The target is a DUF5655 domain-containing protein from Nitrososphaeria, and the binder is a nanobody of 112 residues. Residues in both are numbered sequentially along the chain shown.

Target sequence: MSKFGFYPEKSGISFESHLEGLEEQTRALLLNLRTFIKSLGDNVIEEPRPHRIAYAKSLNFRIFVDVQPKDDSLIISIRKGRTDPLITCIVKSPSELEVIKVQISEAYSKIK

Starting nanobody sequence: EVQLVESGGGLVQAGGSLRLSCVASGISIDDLNLAWYRQPPGNERDWVATIWHDRTDYADSVKGRFTVSRDNAKNTLYLQMNSLEPEDTATYYCWDQFLDIWGQGTLVTVSS

Structure prediction before any mutation:
Amino acid sequence: MSKFGFYPEKSGISFESHLEGLEEQTRALLLNLRTFIKSLGDNVIEEPRPHRIAYAKSLNFRIFVDVQPKDDSLIISIRKGRTDPLITCIVKSPSELEVIKVQISEAYSKIK
Amino acid sequence: EVQLVESGGGLVQAGGSLRLSCVASGISIDDLNLAWYRQPPGNERDWVATIWHDRTDYADSVKGRFTVSRDNAKNTLYLQMNSLEPEDTATYYCWDQFLDIWGQGTLVTVSS
């Protein structure tokens, strides 16, 4: 029963569970990113999953950004439109995060 | 490498039931953004059902007859189809909206 114990069977997955095991810098990036994404609108749905956090618009439940926290980085994938290529970036710094926020804003605006 | 494989299709009499499976590989099914689509012979693909974190949406034509469920141990999404009608005849596909990945499809034929 160490701190590396088993995953909860089905209901232990939360945003907070994704903070576990992250380096302090990565934890700060994730918290910053979360605040930004949720600020895009009241219709943003956060769906924590076993290995990632998905964000969708509530009306159509279209996922526009997906965040995979790793020990020392965030892997961020962005879907702007159905026919647009998926954009995937590895973010390790606040300056990189600020660049990706622009792409996330565009995806939020464009996804229908 | 993420793949989706459907199975469980076949010939069934009107009023009968079938359960389709969509097995995911290369990723946990709980990390996917899955939907069921179907393509009737000679027609375009039609949306059938989408599964979210804790809700499922269905097309009006299948509500009350079709049910989506998951089995995480088998990394499988199911479509339980009851009270089948000849109009349900189609190739059924599993699709991930965010990755834009389709399975190969499984044929369901409902006879009068």

How does the starting design sit? All three of its binding loops meet the target. In CDR1, D30 rests against the target's P50, while D31 pairs its negative charge with R52 and hydrogen-bonds to H51. The backbones of D31 and L32 both hydrogen-bond to R49, and N33 lies against I63. In CDR2, W52 and R55 cover F61, and H53 meets E47. In CDR3, W95 lies against R82, Q97 reaches R62 and the backbone of I63, and F98 fills a pocket formed by I63, V65, D66, S77, R79 and L86. The structures and the binding changes described here are all a model's computed output; none has been measured.

What happens if the first step makes the substitutions D31→W and R55→Y in CDR1 and CDR2? In the template, here the starting design, D31 has the salt bridge to R52 and hydrogen bonds around H51, and R55 lies on F61.

Prediction: the pair is predicted to weaken binding severely, and the template stays. The model finds no dependable placement for the variant, so its new contacts cannot be read. A likely factor is that tryptophan has no negative charge to offer R52, though R55→Y may share the blame.

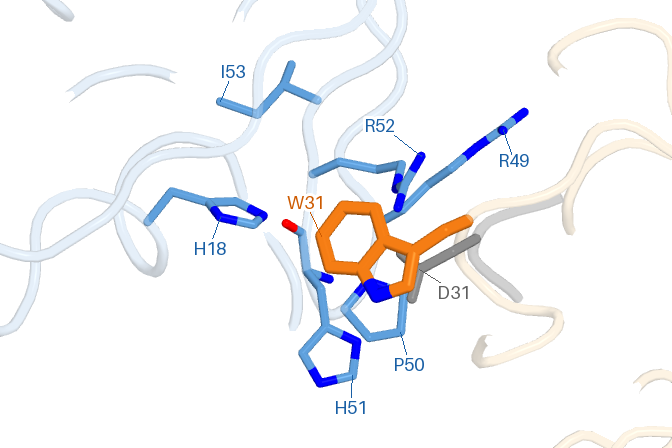
Close-up of D31→W, laid onto the earlier design's pose, with the old side chain gray, the new one orange and target residues including R49, H51 and R52 blue. These views use one predicted model apiece and draw its polar contacts as dashes; the text counts only contacts that most of the models share.

Can three substitutions, S28→D, L32→M and W52→F, improve the same template? S28 only grazes the target's H51, L32 offers R49 a backbone hydrogen bond, and W52 lies on F61.

Prediction: the trio outperforms the template in silico and replaces it. D28 now hydrogen-bonds to H51, M32 keeps the backbone bond, and F52 reaches I45, E47, A56, F61 and I63. Elsewhere, the binder's D100 forms a salt bridge with R82. Phenylalanine is smaller than tryptophan and purely hydrophobic, which probably suits this mostly greasy patch, but the step does not separate the three effects.

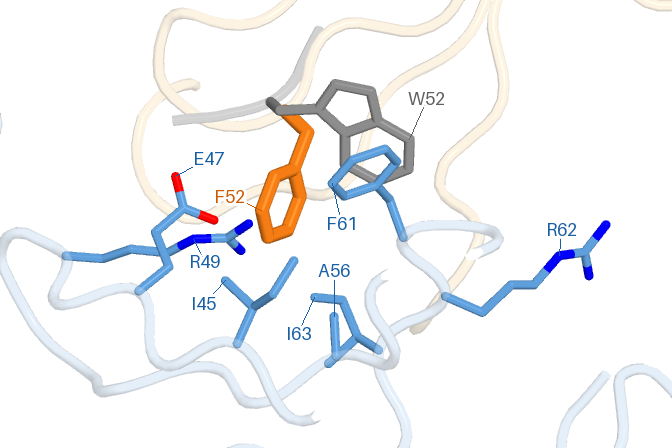
Close-up of W52→F with target residues including I45, E47, F61 and I63.

What follows from trimming two side chains, N33→S in CDR1 and H53→G in CDR2? N33 hydrogen-bonds to the target's R49 and lies against I63. H53 rests on Y7 and E47 and hydrogen-bonds to E47 through both side chain and backbone.

Prediction: the pair is predicted to strengthen binding, and it becomes the template. S33 keeps the bond to R49, while G53 has only a slight brush with E47. Q97 gains a hydrogen bond to the backbone of F61, but D28 loses its bond to H51, and W95 and D100 lose their contacts with R82. On balance, these contacts do not explain the gain.

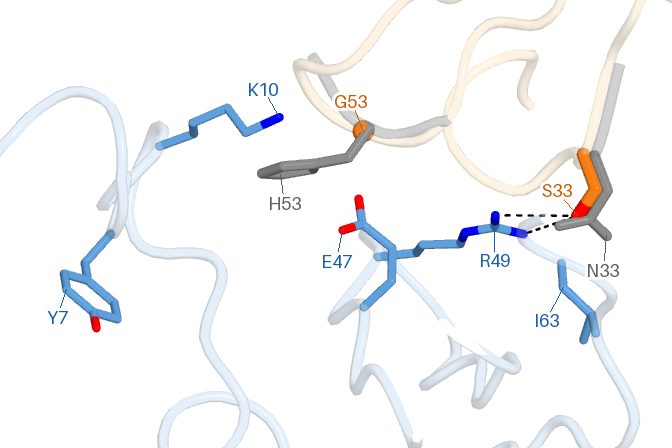
Close-up of N33→S and H53→G with target residues Y7, K10, E47, R49 and I63.

Does it matter if D28→S restores the original CDR1 residue while L99→N makes CDR3 more polar? In the template both positions are marginal: D28 grazes H51, and L99 grazes R79 and L86.

Prediction: binding is predicted to stay about the same, so the template is kept. S28 has no lasting contact, and N99 touches the target as lightly as leucine did. W95 picks up R62 and R82, while Q97 loses its bond to the backbone of F61. Since neither altered side chain held much to begin with, a small effect is unsurprising.

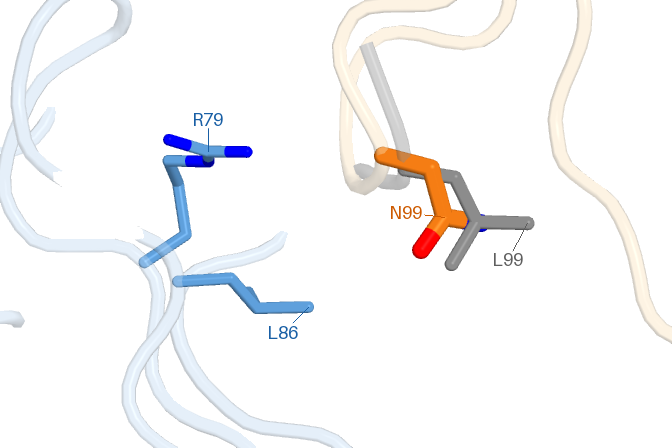
Close-up of L99→N with target residues R79 and L86.

Could a greasy residue replace the acid in CDR1 while a charged one enters the CDR3 pocket, through D31→L and F98→R? D31 holds R52 by charge and hydrogen-bonds to H51. F98 lies among I63, V65, D66, S77, R79 and L86, and its backbone bonds to R79.

Prediction: the pair is predicted to destabilize the complex strongly, and the template holds. No reliable pose emerges, so no replacement contacts can be described. Leucine cannot supply the charge that D31 gives R52, and arginine would bring a positive charge close to R79; either may contribute.

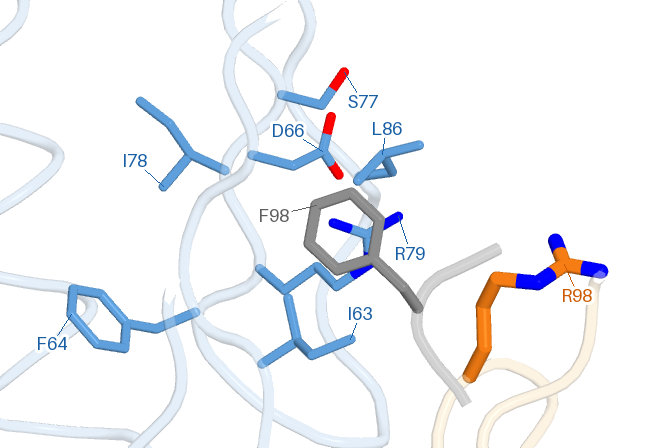
Close-up of F98→R with target residues including I63, D66, R79 and L86.

Is a neutral polar residue easier to accept in that pocket? This step combines F98→N with G53→N. F98 has the same pocket contacts as before, while G53 only skims E47.

Prediction: the variant underperforms in silico by a wide margin, and the template is unchanged. Its placement is too uncertain to yield contacts. Asparagine is smaller and more polar than phenylalanine, so it probably fills the hydrophobic part of the pocket poorly, although G53→N is not ruled out as a cause.

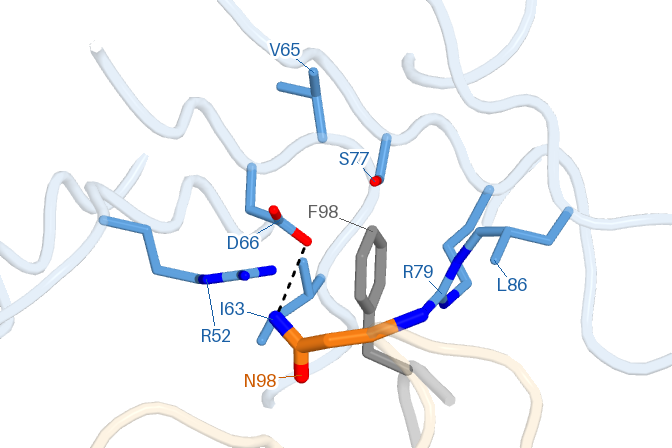
Close-up of F98→N with target residues including I63, V65, D66, R79 and L86.

What if the charge pattern changes in two loops at once, with D30→I, D31→N and F52→K? D30 rests on P50, D31 makes its salt bridge to R52, and F52 covers I45, E47, A56, F61 and I63.

Prediction: the trio is predicted to weaken binding drastically, leaving the template in place. The model cannot settle the variant on the target. The loss of D31's charge and the placing of a charged lysine on a largely hydrophobic patch are both plausible causes, and the step cannot tell them apart.

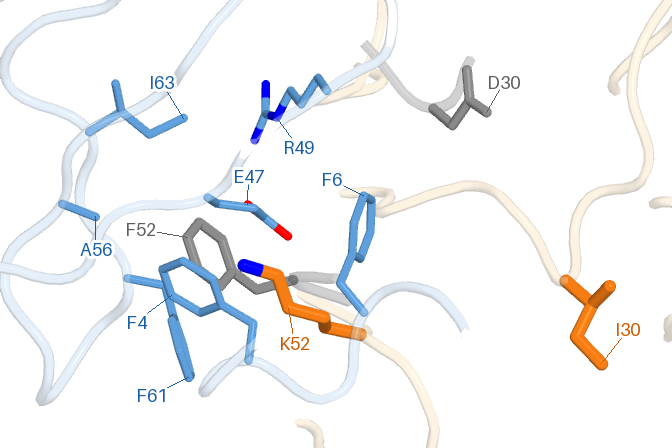
Close-up of D30→I and F52→K with target residues including E47, R49, F61 and I63.

Would an aromatic residue beside P50 help if two acids also go? The substitutions are D30→F, D31→N and D54→K. D30 rests on P50, D31 has its charged and hydrogen-bonded contacts with H51 and R52, and D54 lightly touches P8 and K10.

Prediction: the complex is predicted to be destabilized to a large degree, and the template remains. There is no credible pose from which to judge the new side chains. All three substitutions remove negative charge from a face that meets several target arginines, which may be the common problem.

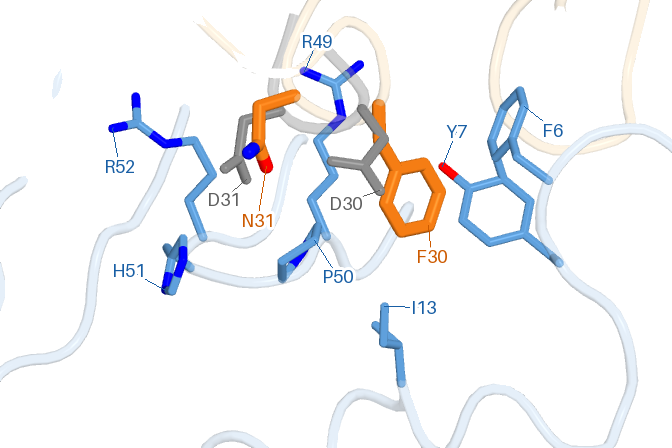
Close-up of D30→F and D31→N with target residues including R49, P50, H51 and R52.

Can CDR2 and CDR3 be recast together through F52→M, Q97→D and F98→S? F52 covers the patch around F61, Q97 hydrogen-bonds to the backbones of F61 and I63, and F98 occupies the pocket beside R79.

Prediction: the combination falls far behind the template in silico, and the template stands. Nothing trustworthy can be said about where the new residues lie. Serine is much smaller than phenylalanine and would probably leave the pocket underfilled, but the other two substitutions are not cleared.

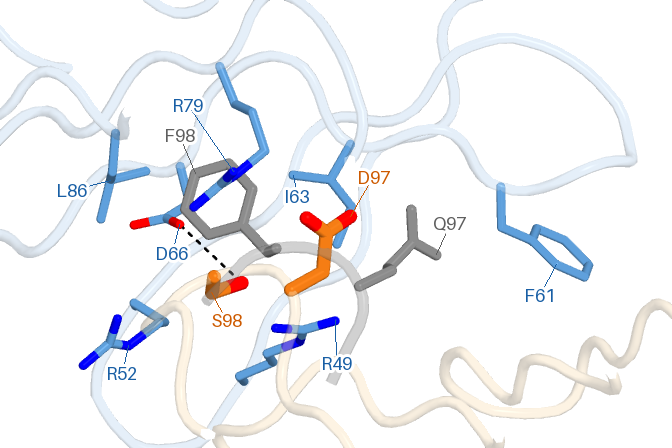
Close-up of Q97→D and F98→S with target residues including F61, I63, D66, R79 and L86.

What does CDR3 gain or lose from F98→M and D100→N? F98 fills the pocket of I63, V65, D66, S77, R79 and L86, and D100 just touches R79.

Prediction: the pair is predicted to strengthen binding and becomes the new template. M98 retains every pocket contact, including the backbone bond to R79, and N100 hydrogen-bonds to the backbone of R82. S33 now lies against I63, T50 against F61 and W95 against R82. Methionine is hydrophobic and long enough to fill the pocket, which probably explains why it is tolerated; the gain itself cannot be assigned to either substitution.

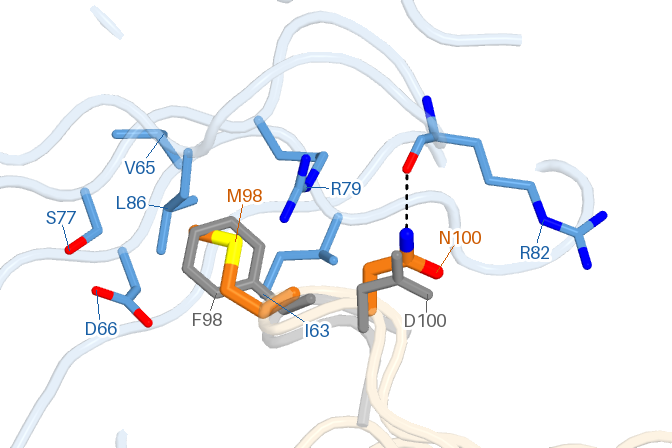
Close-up of F98→M and D100→N with target residues including I63, V65, D66, R79 and R82.

Does an acid near R82 do better than an aromatic ring? This step pairs W95→D with N100→M. W95 lies against R82, and N100 hydrogen-bonds to that residue's backbone.

Prediction: the pair is predicted to weaken binding, though not drastically, and the template is retained. D95 finds no lasting partner, and M100 lies against R82 without the hydrogen bond. D31 also loses its packing on R52, and Q97 its bond to the backbone of I63. Opposite charge alone apparently does not secure R82, perhaps because aspartate is much shorter than tryptophan.

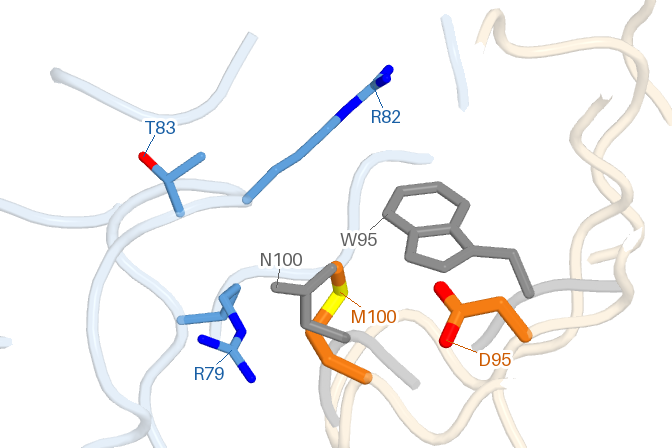
Close-up of W95→D and N100→M with target residues R79, R82 and T83.

How much depends on the charge at position 31? Here D31→N, a change of similar size, comes with T56→D. D31 pairs with R52 and bonds to H51, while T56 barely meets F61.

Prediction: the variant is predicted to destabilize the complex severely, so the template persists. The model gives no usable pose. Asparagine is nearly the size of aspartate but neutral, so losing the charge opposite R52 is a reasonable suspect, with T56→D as a possible accomplice.

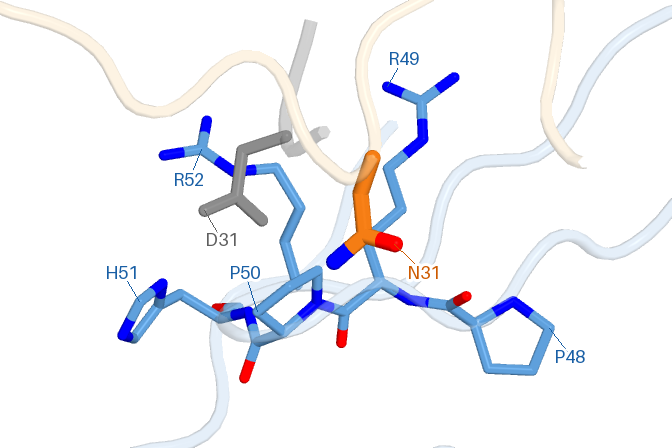
Close-up of D31→N, laid onto the earlier design's pose, with target residues including R49, P50, H51 and R52.

Are the lightly placed residues at the start of CDR1 free to change, as in I27→K and D28→S? I27 barely meets R52, and D28 barely meets H51.

Prediction: the pair is predicted to weaken binding by a large amount, and the template does not change. No firm placement is found. The slight contacts do not account for so large a loss; lysine's positive charge near R52 is one possible cause. D28→S made little difference earlier alongside L99→N, but that was on another template.

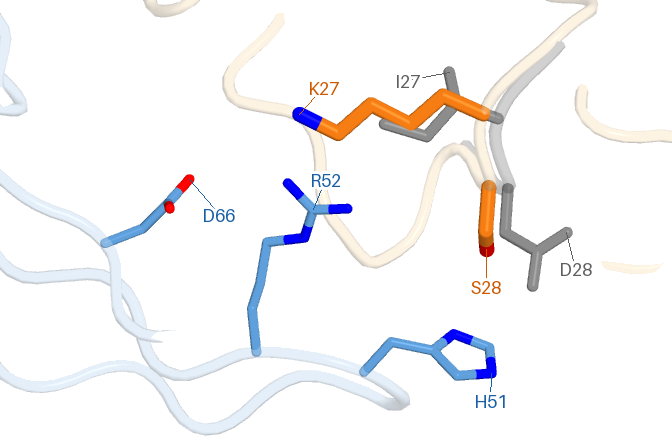
Close-up of I27→K and D28→S, laid onto the earlier design's pose, with target residues H51, R52 and D66.

What if the small residues trade character, with S33→G and G53→R? S33 hydrogen-bonds to R49 and lies against I63, whereas G53 scarcely reaches E47.

Prediction: the swap underperforms the template heavily in silico, and the template is kept. The variant has no pose worth interpreting. Glycine lacks the side chain that bonds to R49, which may matter, but the bulky arginine at 53 is an equally open explanation.

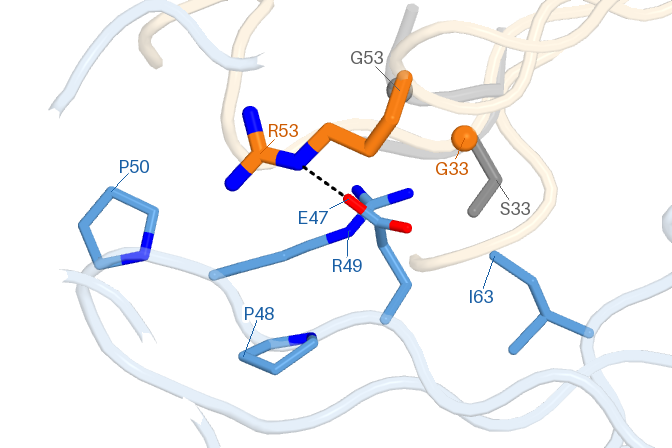
Close-up of S33→G and G53→R with target residues E47, P48, R49, P50 and I63.

Can the two hydrophobic anchors become polar, through F52→N and M98→D? F52 covers I45, E47, A54, A56 and F61, and M98 fills the pocket beside R79 and L86.

Prediction: the pair is predicted to destabilize the complex profoundly, and the template survives. Any new contacts are too uncertain to report. Both replacements give up hydrophobic surface where the target offers much of its own, the likeliest reason for the loss.

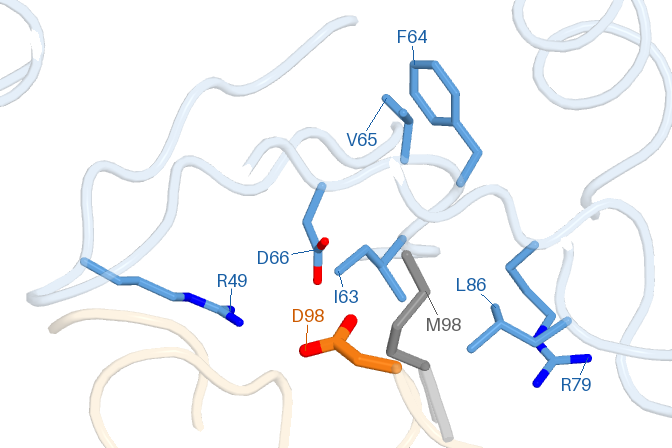
Close-up of M98→D, laid onto the earlier design's pose, with target residues including I63, V65, D66, R79 and L86.

Might a second acid in CDR1 capture R49? The step makes S33→D together with R55→K. S33 hydrogen-bonds to R49 and lies on I63; R55 covers I45 and F61 and forms a salt bridge with E47.

Prediction: binding is predicted to weaken greatly, despite a readable pose, and the template stays. D33 does form a salt bridge with R49, and Y37 and Q97 gain contacts with R82 and R79. But D31 loses its salt bridge to R52 and its backbone bond to R49, while K55 keeps only F61. The new charge pair probably does not repay the ones given up.

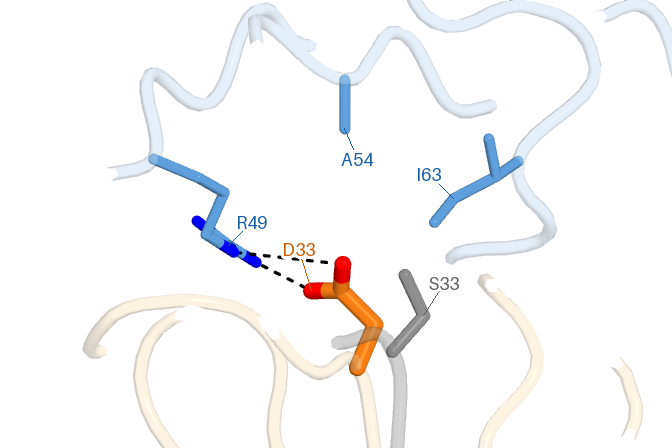
Close-up of S33→D with target residues R49, A54 and I63.

Does D31→N fare differently beside L99→Q? D31 has its salt bridge to R52 and its bonds to R49 and H51, while L99 only skims R79 and L86.

Prediction: the pair is predicted to weaken binding, plainly rather than extremely, and the template remains. The whole pose shifts. N31 keeps a hydrogen bond to R52, D30 takes over bonding to R49 and H51, and Q99 makes no lasting contact. S33 loses I63, and M98 loses V65 and S77. A neutral side chain can still hydrogen-bond to R52 but cannot form the salt bridge, which probably costs something.

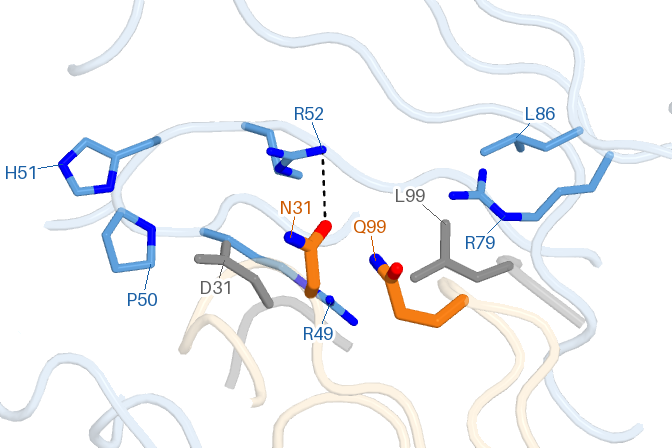
Close-up of D31→N and L99→Q with target residues R49, P50, H51, R52, R79 and L86.

What if D31→N is joined by a rigid residue in CDR2, T56→P? D31 again supplies charge to R52 and hydrogen bonds to H51, and T56 makes only faint contact with F61.

Prediction: the complex is predicted to be much less stable, and the template is not replaced. The model reaches no convincing arrangement. The missing charge opposite R52 may again contribute, but proline could also disturb the loop.

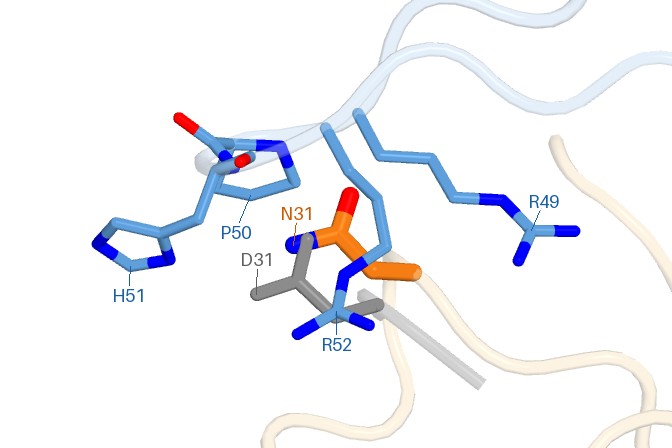
Close-up of D31→N, laid onto the earlier design's pose, with target residues R49, P50, H51 and R52.

And can CDR1 accept D31→N with a greasier neighbor, S33→I? D31 has the contacts just described, and S33 hydrogen-bonds to R49 while lying against I63.

Prediction: the pair trails the template by a wide margin in silico, so the template stands. No dependable contacts result. Isoleucine cannot make the side-chain hydrogen bond that serine gives R49, and asparagine lacks the charge for R52; both losses may count.

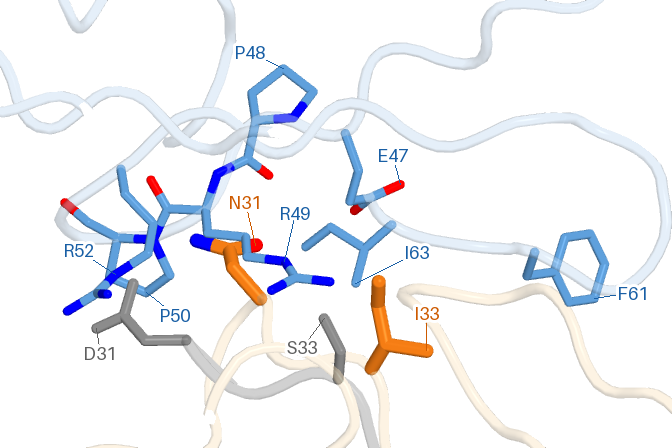
Close-up of D31→N and S33→I, laid onto the earlier design's pose, with target residues including R49, P50, R52, F61 and I63.

Which design is best overall? It is the template set by F98→M and D100→N, which also carries S28→D, L32→M, N33→S, W52→F and H53→G. It is predicted to bind far better than the starting design.

Best design sequence: EVQLVESGGGLVQAGGSLRLSCVASGIDIDDMSLAWYRQPPGNERDWVATIFGDRTDYADSVKGRFTVSRDNAKNTLYLQMNSLEPEDTATYYCWDQMLNIWGQGTLVTVSS

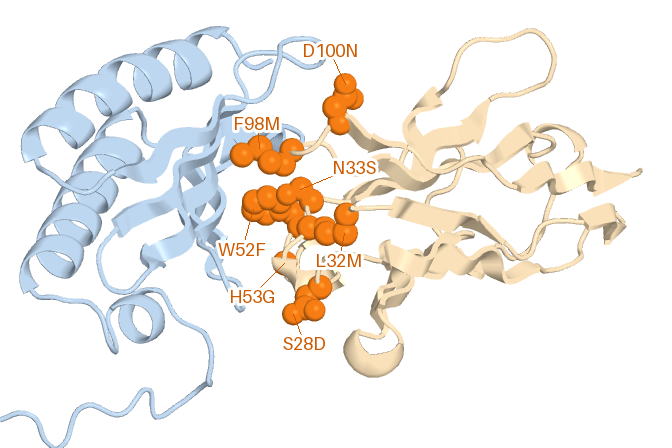
The whole final complex, with the target pale blue, the binder pale orange and the side chains that differ from the start shown as orange spheres.

What does this target want from a binder? The predictions favor an acid at position 31, facing the target's R52 and H51. Tryptophan, leucine and asparagine there all appear in losing steps, though never alone. They favor a hydrophobic side chain at 98 that fills the pocket between I63 and L86: phenylalanine and methionine both serve, while arginine, asparagine, serine and aspartate all come with heavy losses, again in company. At 52, phenylalanine suits the patch around F61, and lysine and asparagine look risky; methionine was tried only beside other disruptive changes.

Small residues look best at 33, where serine bonds to R49, and at 53, where glycine is enough. Arginine at 55 can both cover F61 and pair with E47. Near R82, tryptophan at 95 and asparagine at 100 look like a useful pair. Position 99 tolerates asparagine, at least beside D28→S. The main things to avoid are losing the acid opposite R52, putting polar or charged groups into the hydrophobic pocket, and adding a new charge pair that costs existing ones. Most of these substitutions were tested in groups, so each lesson is a lead to test singly.